# A nanobody against an S4 domain protein

## The starting interface

The starting design is a nanobody that sits against two loop regions and a neighboring helix of its target, an RNA-binding S4 domain-containing protein from Alphaproteobacteria. Every structure and every effect on binding described here is predicted by computation, not measured.

Target sequence: MNKPRNMKSESIIDEQRIDNWLFRTRIIKSRAKAQKIIYDGNVKINKIKISKSSAKIKVGDIITLNKINNIIIFSVESFANNRLSAKDAIKLYKEIKTV

Starting nanobody: QVQLVESGGALVQPGGSLRLSCAASGFTFSIYSMRWYRQAPGKEREWVAAILVSNGKTTYEDSVKGRFTISRDDARNTVYLQMNSLKPEDTAVYYCAALKVIYSSSGYYYSGDQHWGQGTQVTVSS

The predicted pose of the binder on its target:
Amino acid sequence: MNKPRNMKSESIIDEQRIDNWLFRTRIIKSRAKAQKIIYDGNVKINKIKISKSSAKIKVGDIITLNKINNIIIFSVESFANNRLSAKDAIKLYKEIKTV
Amino acid sequence: QVQLVESGGALVQPGGSLRLSCAASGFTFSIYSMRWYRQAPGKEREWVAAILVSNGKTTYEDSVKGRFTISRDDARNTVYLQMNSLKPEDTAVYYCAALKVIYSSSGYYYSGDQHWGQGTQVTVSS
Repeated sequence: MNKPRNMKSESIIDEQRIDNWLFRTRIIKSRAKAQKIIYDGNVKINKIKISKSSAKIKVGDIITLNKINNIIIFSVESFANNRLSAKDAIKLYKEIKTV
Repeated sequence: QVQLVESGGALVQPGGSLRLSCAASGFTFSIYSMRWYRQAPGKEREWVAAILVSNGKTTYEDSVKGRFTISRDDARNTVYLQMNSLKPEDTAVYYCAALKVIYSSSGYYYSGDQHWGQGTQVTVSS
């Protein structure tokens, strides 16, 4: 894959704040909305409800998003350094289940 | 068929040295960033060192800086971790990992095809 002009060099990304990840994956439209969903108690990391948007996640973690009409469960597949296009963003997670 | 095989783990006394090797096969080694991780009993796996494919630079976790050196030999498809001045807290299973960087128009991400070795035990004890 060609490196875009002016692209920053890679850095170590072994963990990421869940609010950043939800935003960068395009699962949530903005970081502020991700923070609100987390504050409202609608996000679990590995079955544990979290209240801090700064909570860190790692590859392999299971994220549960509790919506009004359904529950969506994702596995964390990878991290990015920025918000990606829709085509690339879907490669950062795997949707396991929608209930 | 991708494989990473770590070797060189041993029992050593504090202050000793050890060189770990990670032999790679089944993928184009030269386009992967290589990393060492370690996991002590009862602790989470932690990053130790990396050699980045994008610029060839090495980087280290703070507690090992100046003592550990990561290097790679693309001709042999092997990455090394030279560990000097070993301490009891360095006791762990050491894993190598291969991560491929994918560039997009808005950033980069690591491929979901992360490859891991089985680990090699390093024990530092008197």

Residues are numbered sequentially along each chain, not by an antibody scheme. In the nanobody's CDR3, Tyr108 and Tyr110 bridge the target's loops around Ile13 and Ser78 to Asn81, while Tyr109 lies against target Ala80, Leu84 and the helical residues Asp88, Lys91 and Leu92. CDR2 meets target Glu10. Binder Arg35 forms a salt bridge with target Asp14, which also hydrogen-bonds to framework Tyr37.

## CDR3 tyrosines and CDR2

The first mutant, Y108M, ranks about level with the starting design, which remains the incumbent, the best design so far. Methionine gives up the tyrosine's hydrogen bonds to target Ser11 and its contact with Ile13, but keeps the main-chain bonds to Asn81. Those bonds may matter more than the hydroxyl, or new contacts from binder Ser104 and Ser106 may compensate.

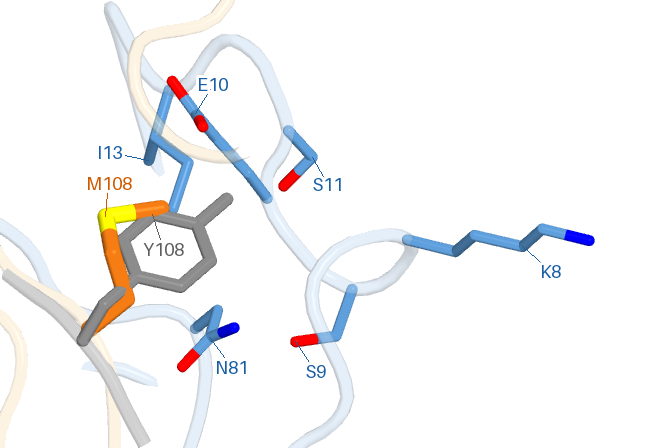
Y108M is shown with the old side chain in gray, the new one in orange, and target residues including Glu10, Ser11 and Asn81 in blue. Only one of the repeated predictions is pictured each time, with dashes for its possible hydrogen bonds; some don't hold up in repeat predictions, and the text doesn't count them.

The double mutant L52Y/Y109N ranks lower than the incumbent. It enlarges a CDR2 leucine that touches target Glu10 and replaces the ring against the target helix with a small polar amide. The mutant cannot be placed reliably on the target, and either mutation could be responsible.

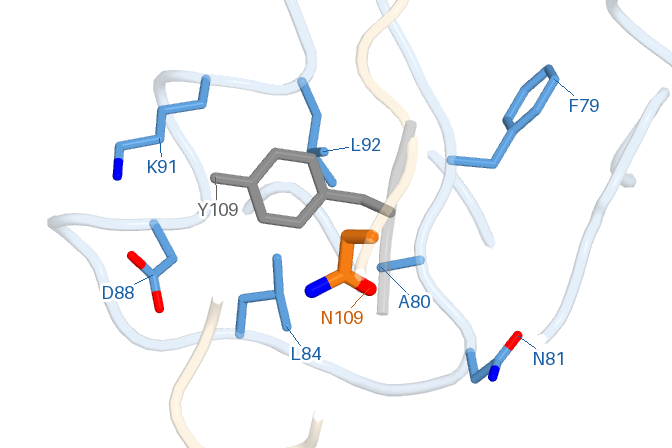
Y109N is shown with target Ala80, Leu84, Asp88, Lys91 and Leu92.

L52N, made alone, ranks lower. Asparagine is close to leucine in size but polar, so the nonpolar contact with target Glu10 may be useful. With the modelled complex uncertain, this remains an inference.

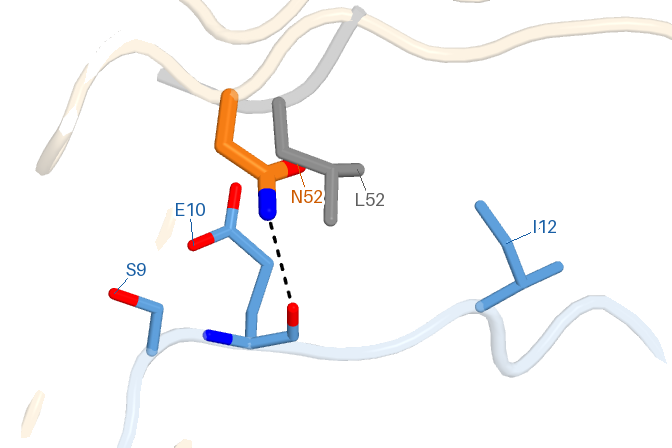
L52N appears beside target Ser9, Glu10 and Ile12.

Combining N55G/Y109V lowers the rank. Binder Asn55 only grazes target Ser9, whereas Tyr109 covers a patch that valine is probably too short to span. This casts suspicion on Y109V, but the mutations are not separated and no dependable structure results.

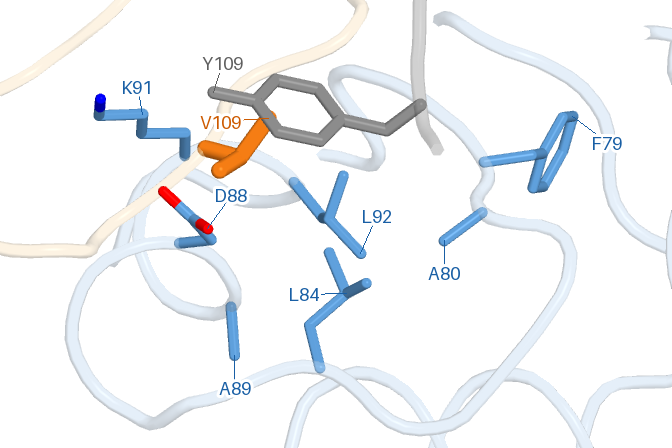
Y109V is laid onto the earlier design's pose, near target Ala80, Leu84 and Leu92.

## CDR3 at the target's N-terminus

Y103M ranks below the incumbent. Binder Tyr103 rests against target Lys3, Pro4 and Met7. With a flexible methionine in place of its flat ring, the nanobody's position becomes uncertain.

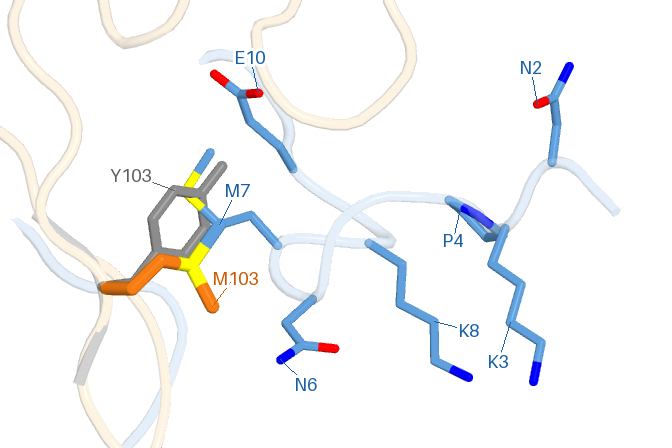
Y103M is drawn with target Lys3, Pro4 and Met7.

With Y103F, the rank is essentially unchanged, and the incumbent stays. Phenylalanine loses the tyrosine's N-terminal contacts and merely brushes target Glu10, which in turn loses touch with binder Ser33 and Val101. These particular contacts therefore seem dispensable.

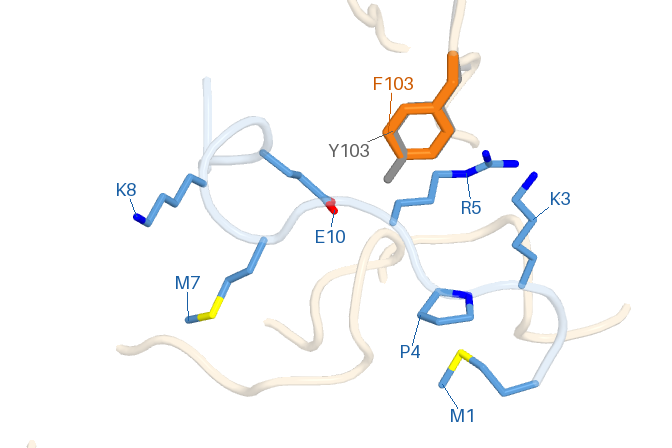
Y103F is drawn with target Lys3, Pro4, Met7 and Glu10.

The Y103R mutant ranks lower, and its placement is unreliable. A positive charge near target Lys3 could be unfavorable, but neutral methionine also loses ground. A preference for an aromatic ring fits all three substitutions better, although the contacts do not show why.

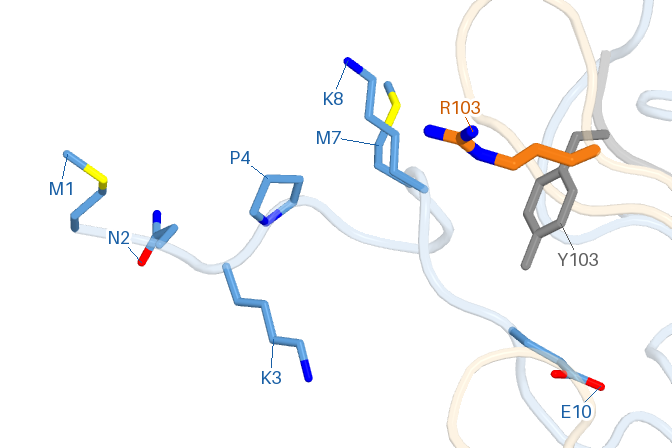
Y103R is drawn with target Lys3, Met7 and Lys8.

## The interface rim and the target helix

S104T ranks higher and becomes the incumbent. The CDR3 serine makes only glancing contact with target Pro4, Met7, Leu84 and Asp88, while threonine settles against Asp88. Its extra methyl group plausibly improves the fit to the helix without sacrificing a hydroxyl suited to polar surroundings.

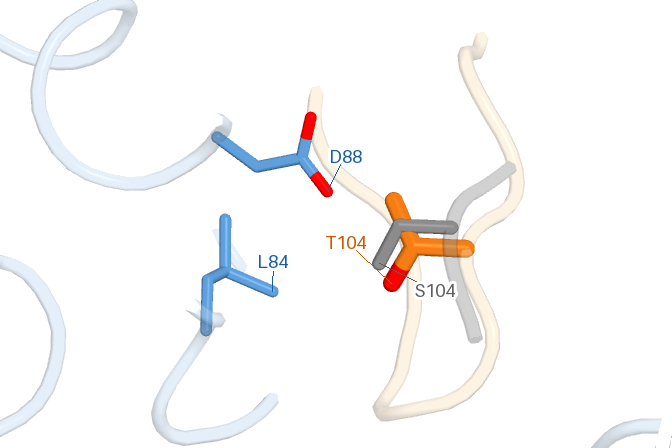
S104T appears beside target Leu84 and Asp88.

Adding K57A raises the rank, and the mutation is carried forward. Neither lysine nor alanine at this CDR2 position touches the target consistently. Elsewhere, binder Ser54 gains a hydrogen bond to target Ser9, and binder Tyr103 replaces Ser33 as a hydrogen-bond partner of target Glu10. The benefit is presumably indirect.

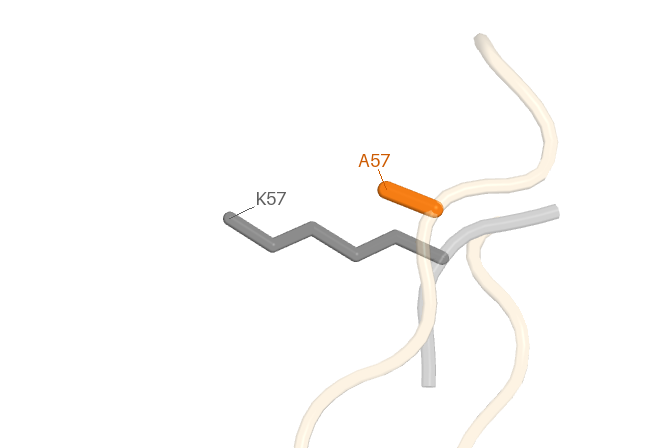
K57A is shown with no target residue close enough to draw.

Y109F ranks far lower than this new incumbent. Only the hydroxyl is removed from the ring lying across target Ala80, Leu84, Asp88, Lys91 and Leu92, yet the complex can no longer be modelled with confidence. A polar tip may suit the charged Asp88 and Lys91, although the incumbent shows no hydrogen bond from it.

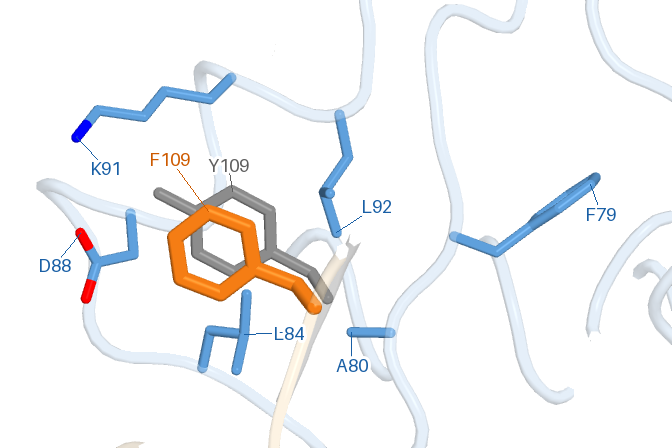
Y109F is shown among target Ala80, Leu84, Asp88, Lys91 and Leu92.

S54R ranks higher and joins S104T and K57A in the incumbent. The CDR2 serine hydrogen-bonds to target Ser9 and Glu10, whereas arginine finds no lasting partner. The nanobody shifts: its Trp47 moves from target Ile12 to Ile13, its Tyr110 takes up contact with Ile12 as Arg35 leaves it, and its Glu44 loses a salt bridge to target Lys58. The gain may come from this new seating as a whole.

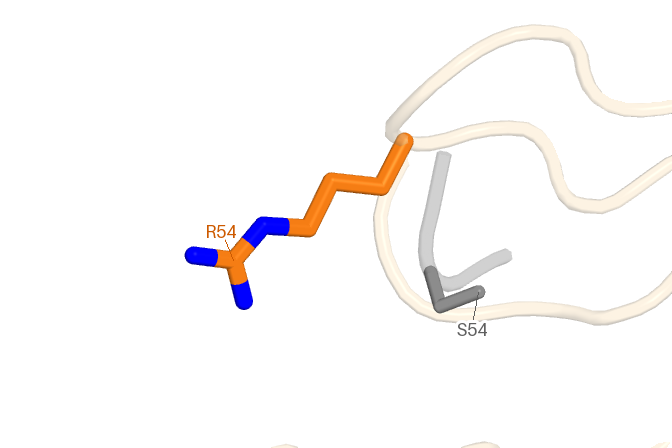
S54R is shown with the old binder laid onto the new pose and no target residue near enough to draw.

## Along the target's loops

Y110R drops far below the incumbent in rank. Binder Tyr110 now leans on target Ile12 and hydrogen-bonds to its backbone, while its own main chain bonds to target Ser78 and Phe79. Flexible, charged arginine probably cannot reproduce this bridge between loops, though the mutant gives no trustworthy structure to inspect.

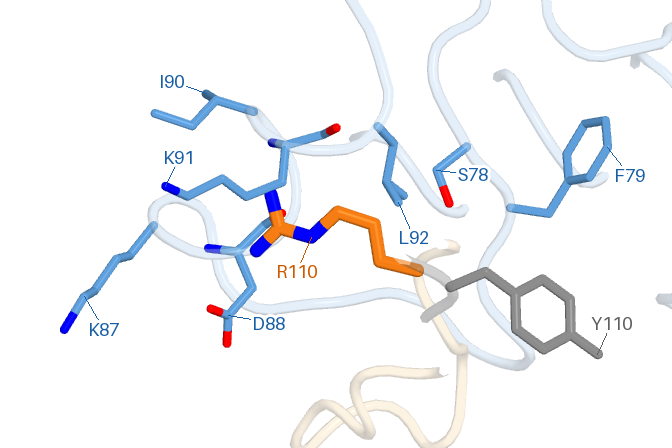
Y110R is laid onto the earlier design's pose, near target Ser78, Phe79 and Lys91.

The pair S106G/Y109W ranks far lower, with no well-defined placement. Glycine removes a side chain next to target Leu84 and may loosen CDR3, while tryptophan may be too large for the site against the helix. Their separate effects are unknown.

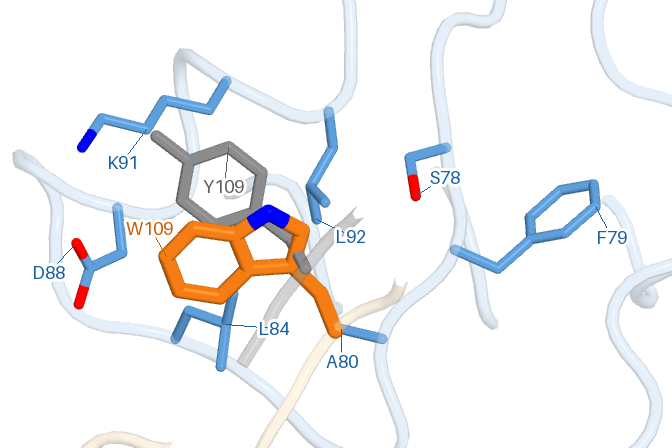
Y109W is shown with target Ala80, Leu84, Lys91 and Leu92.

I31D/S106M ranks higher, and both mutations enter the incumbent. Position 31, in CDR1, makes no persistent target contact before or after. Binder Met106, like the serine, touches target Leu84 and bonds through its backbone to Asn82. A longer nonpolar side chain could suit that leucine, and aspartate could suit solvent better than isoleucine does, but neither mutation can be credited alone.

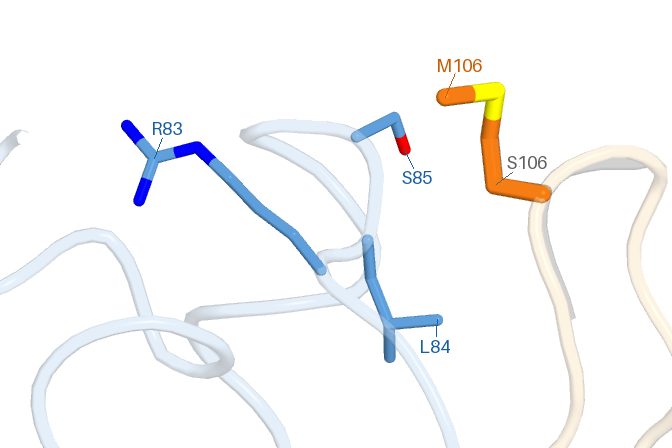
S106M appears beside target Arg83, Leu84 and Ser85.

With T59I, the design ranks far lower. The CDR2 threonine lightly touches target Ser11, and isoleucine loses even that. The nanobody shifts, restoring starting contacts of its Ser33, Arg35 and Trp47 while its Tyr110 lets go of target Ile12. A peripheral residue thus seems able to influence how the whole binder sits.

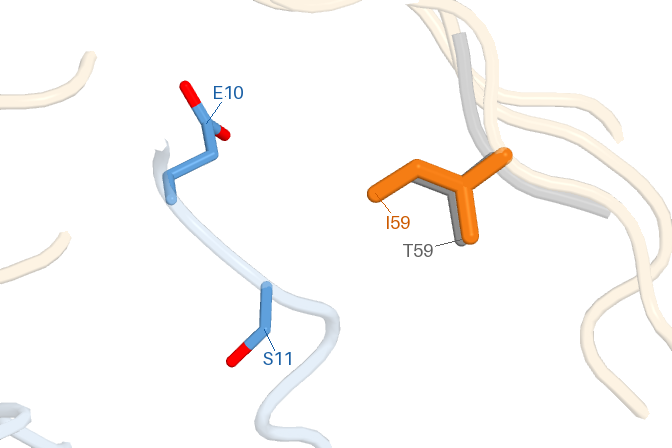
T59I is shown near target Glu10 and Ser11, with the old binder laid onto the new pose.

Y108W ranks far below the incumbent. Tryptophan keeps the tyrosine's packing and main-chain bonds with target Asn81, and binder Thr59 even gains a hydrogen bond to target Ser11. The contacts do not explain the loss. Excess bulk is one possibility, since slimmer methionine is tolerated, albeit in the starting design.

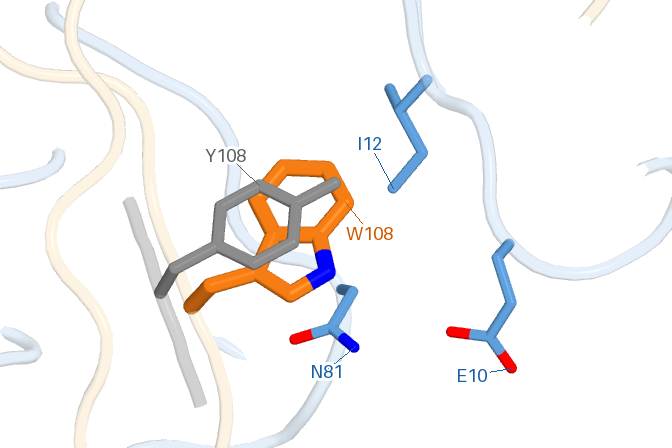
Y108W is drawn with target Glu10, Ile12 and Asn81.

M106F sends the rank far lower. The backbone bond to target Asn82 survives, but the side chain trades its contact with Leu84 for one with Ser85. A rigid ring may be unable to fit against the leucine as small serine and flexible methionine do.

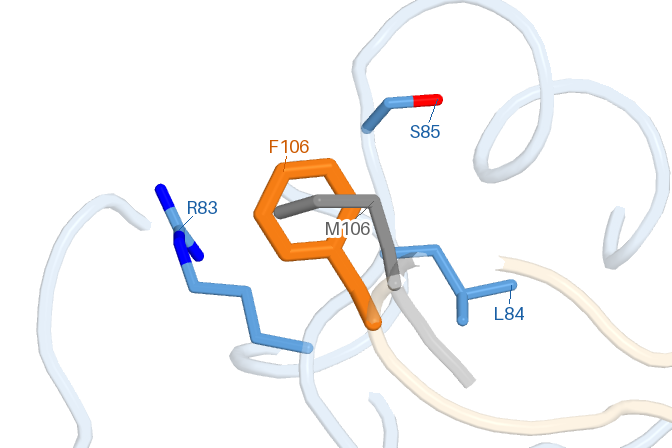
M106F is shown near target Arg83, Leu84 and Ser85, with the old binder laid onto the new pose.

The G107L mutant ranks far lower, and its position on the target is unresolved. Binder Gly107 skims target Asn81, Asn82 and Leu84, between neighbors whose backbones bond to that loop. Leucine could crowd this approach or disfavor a bend that glycine adopts easily.

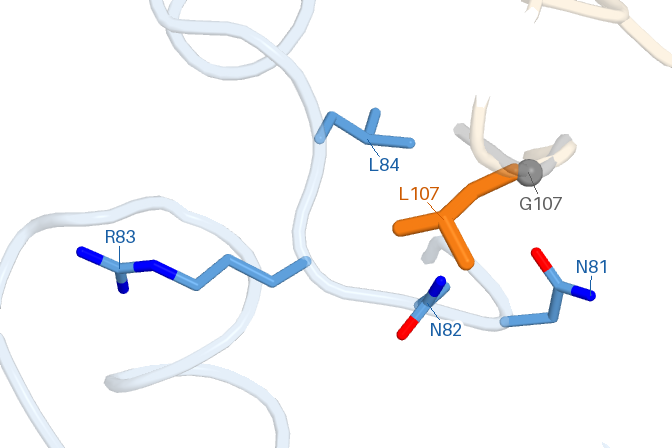
G107L is laid onto the earlier design's pose, near target Asn81, Asn82 and Leu84.

## The complex as a whole

The best design of the series carries I31D/S54R/K57A/S104T/S106M. It ranks far higher than the start, and its interface is predicted with confidence.

Final nanobody: QVQLVESGGALVQPGGSLRLSCAASGFTFSDYSMRWYRQAPGKEREWVAAILVRNGATTYEDSVKGRFTISRDDARNTVYLQMNSLKPEDTAVYYCAALKVIYTSMGYYYSGDQHWGQGTQVTVSS

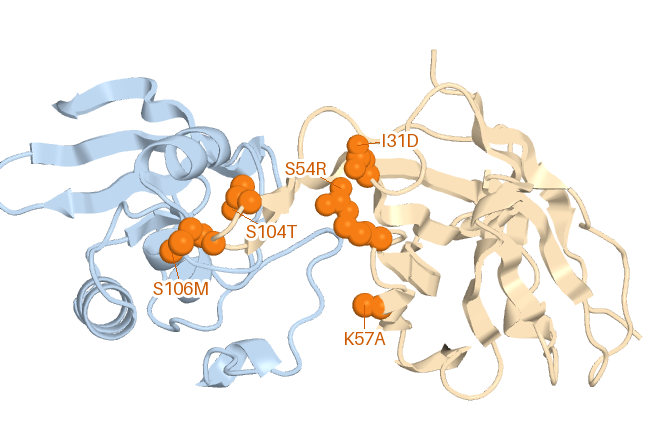
The final complex shows the target in pale blue and the binder in pale orange, with side chains that differ from the start as orange spheres.

The predictions favor a binder whose CDR3 backbone, at positions 106, 108 and 110, hydrogen-bonds along the target loop from Ser78 to Asn82. They favor tyrosine at 109 against target Leu84 and the helix, and tyrosine at 110 against target Ile12. Binder Arg35 and Tyr37 engage target Asp14, and binder Trp47 covers target Ile13, although no mutant tests these three positions.

Around this core, the preferred binder has an aromatic ring at 103, threonine at 104 and 59, glycine at 107 and tyrosine at 108, where methionine may also serve. Methionine at 106 is favored in company with aspartate at 31. Arg54 and Ala57 improve the predicted ranking without steady contacts of their own.

The changes to avoid are phenylalanine at 106, leucine at 107, tryptophan at 108, arginine at 110 and isoleucine at 59. Binder Leu52 is best left alone, as is Tyr109, where even the loss of a hydroxyl carries a large predicted cost.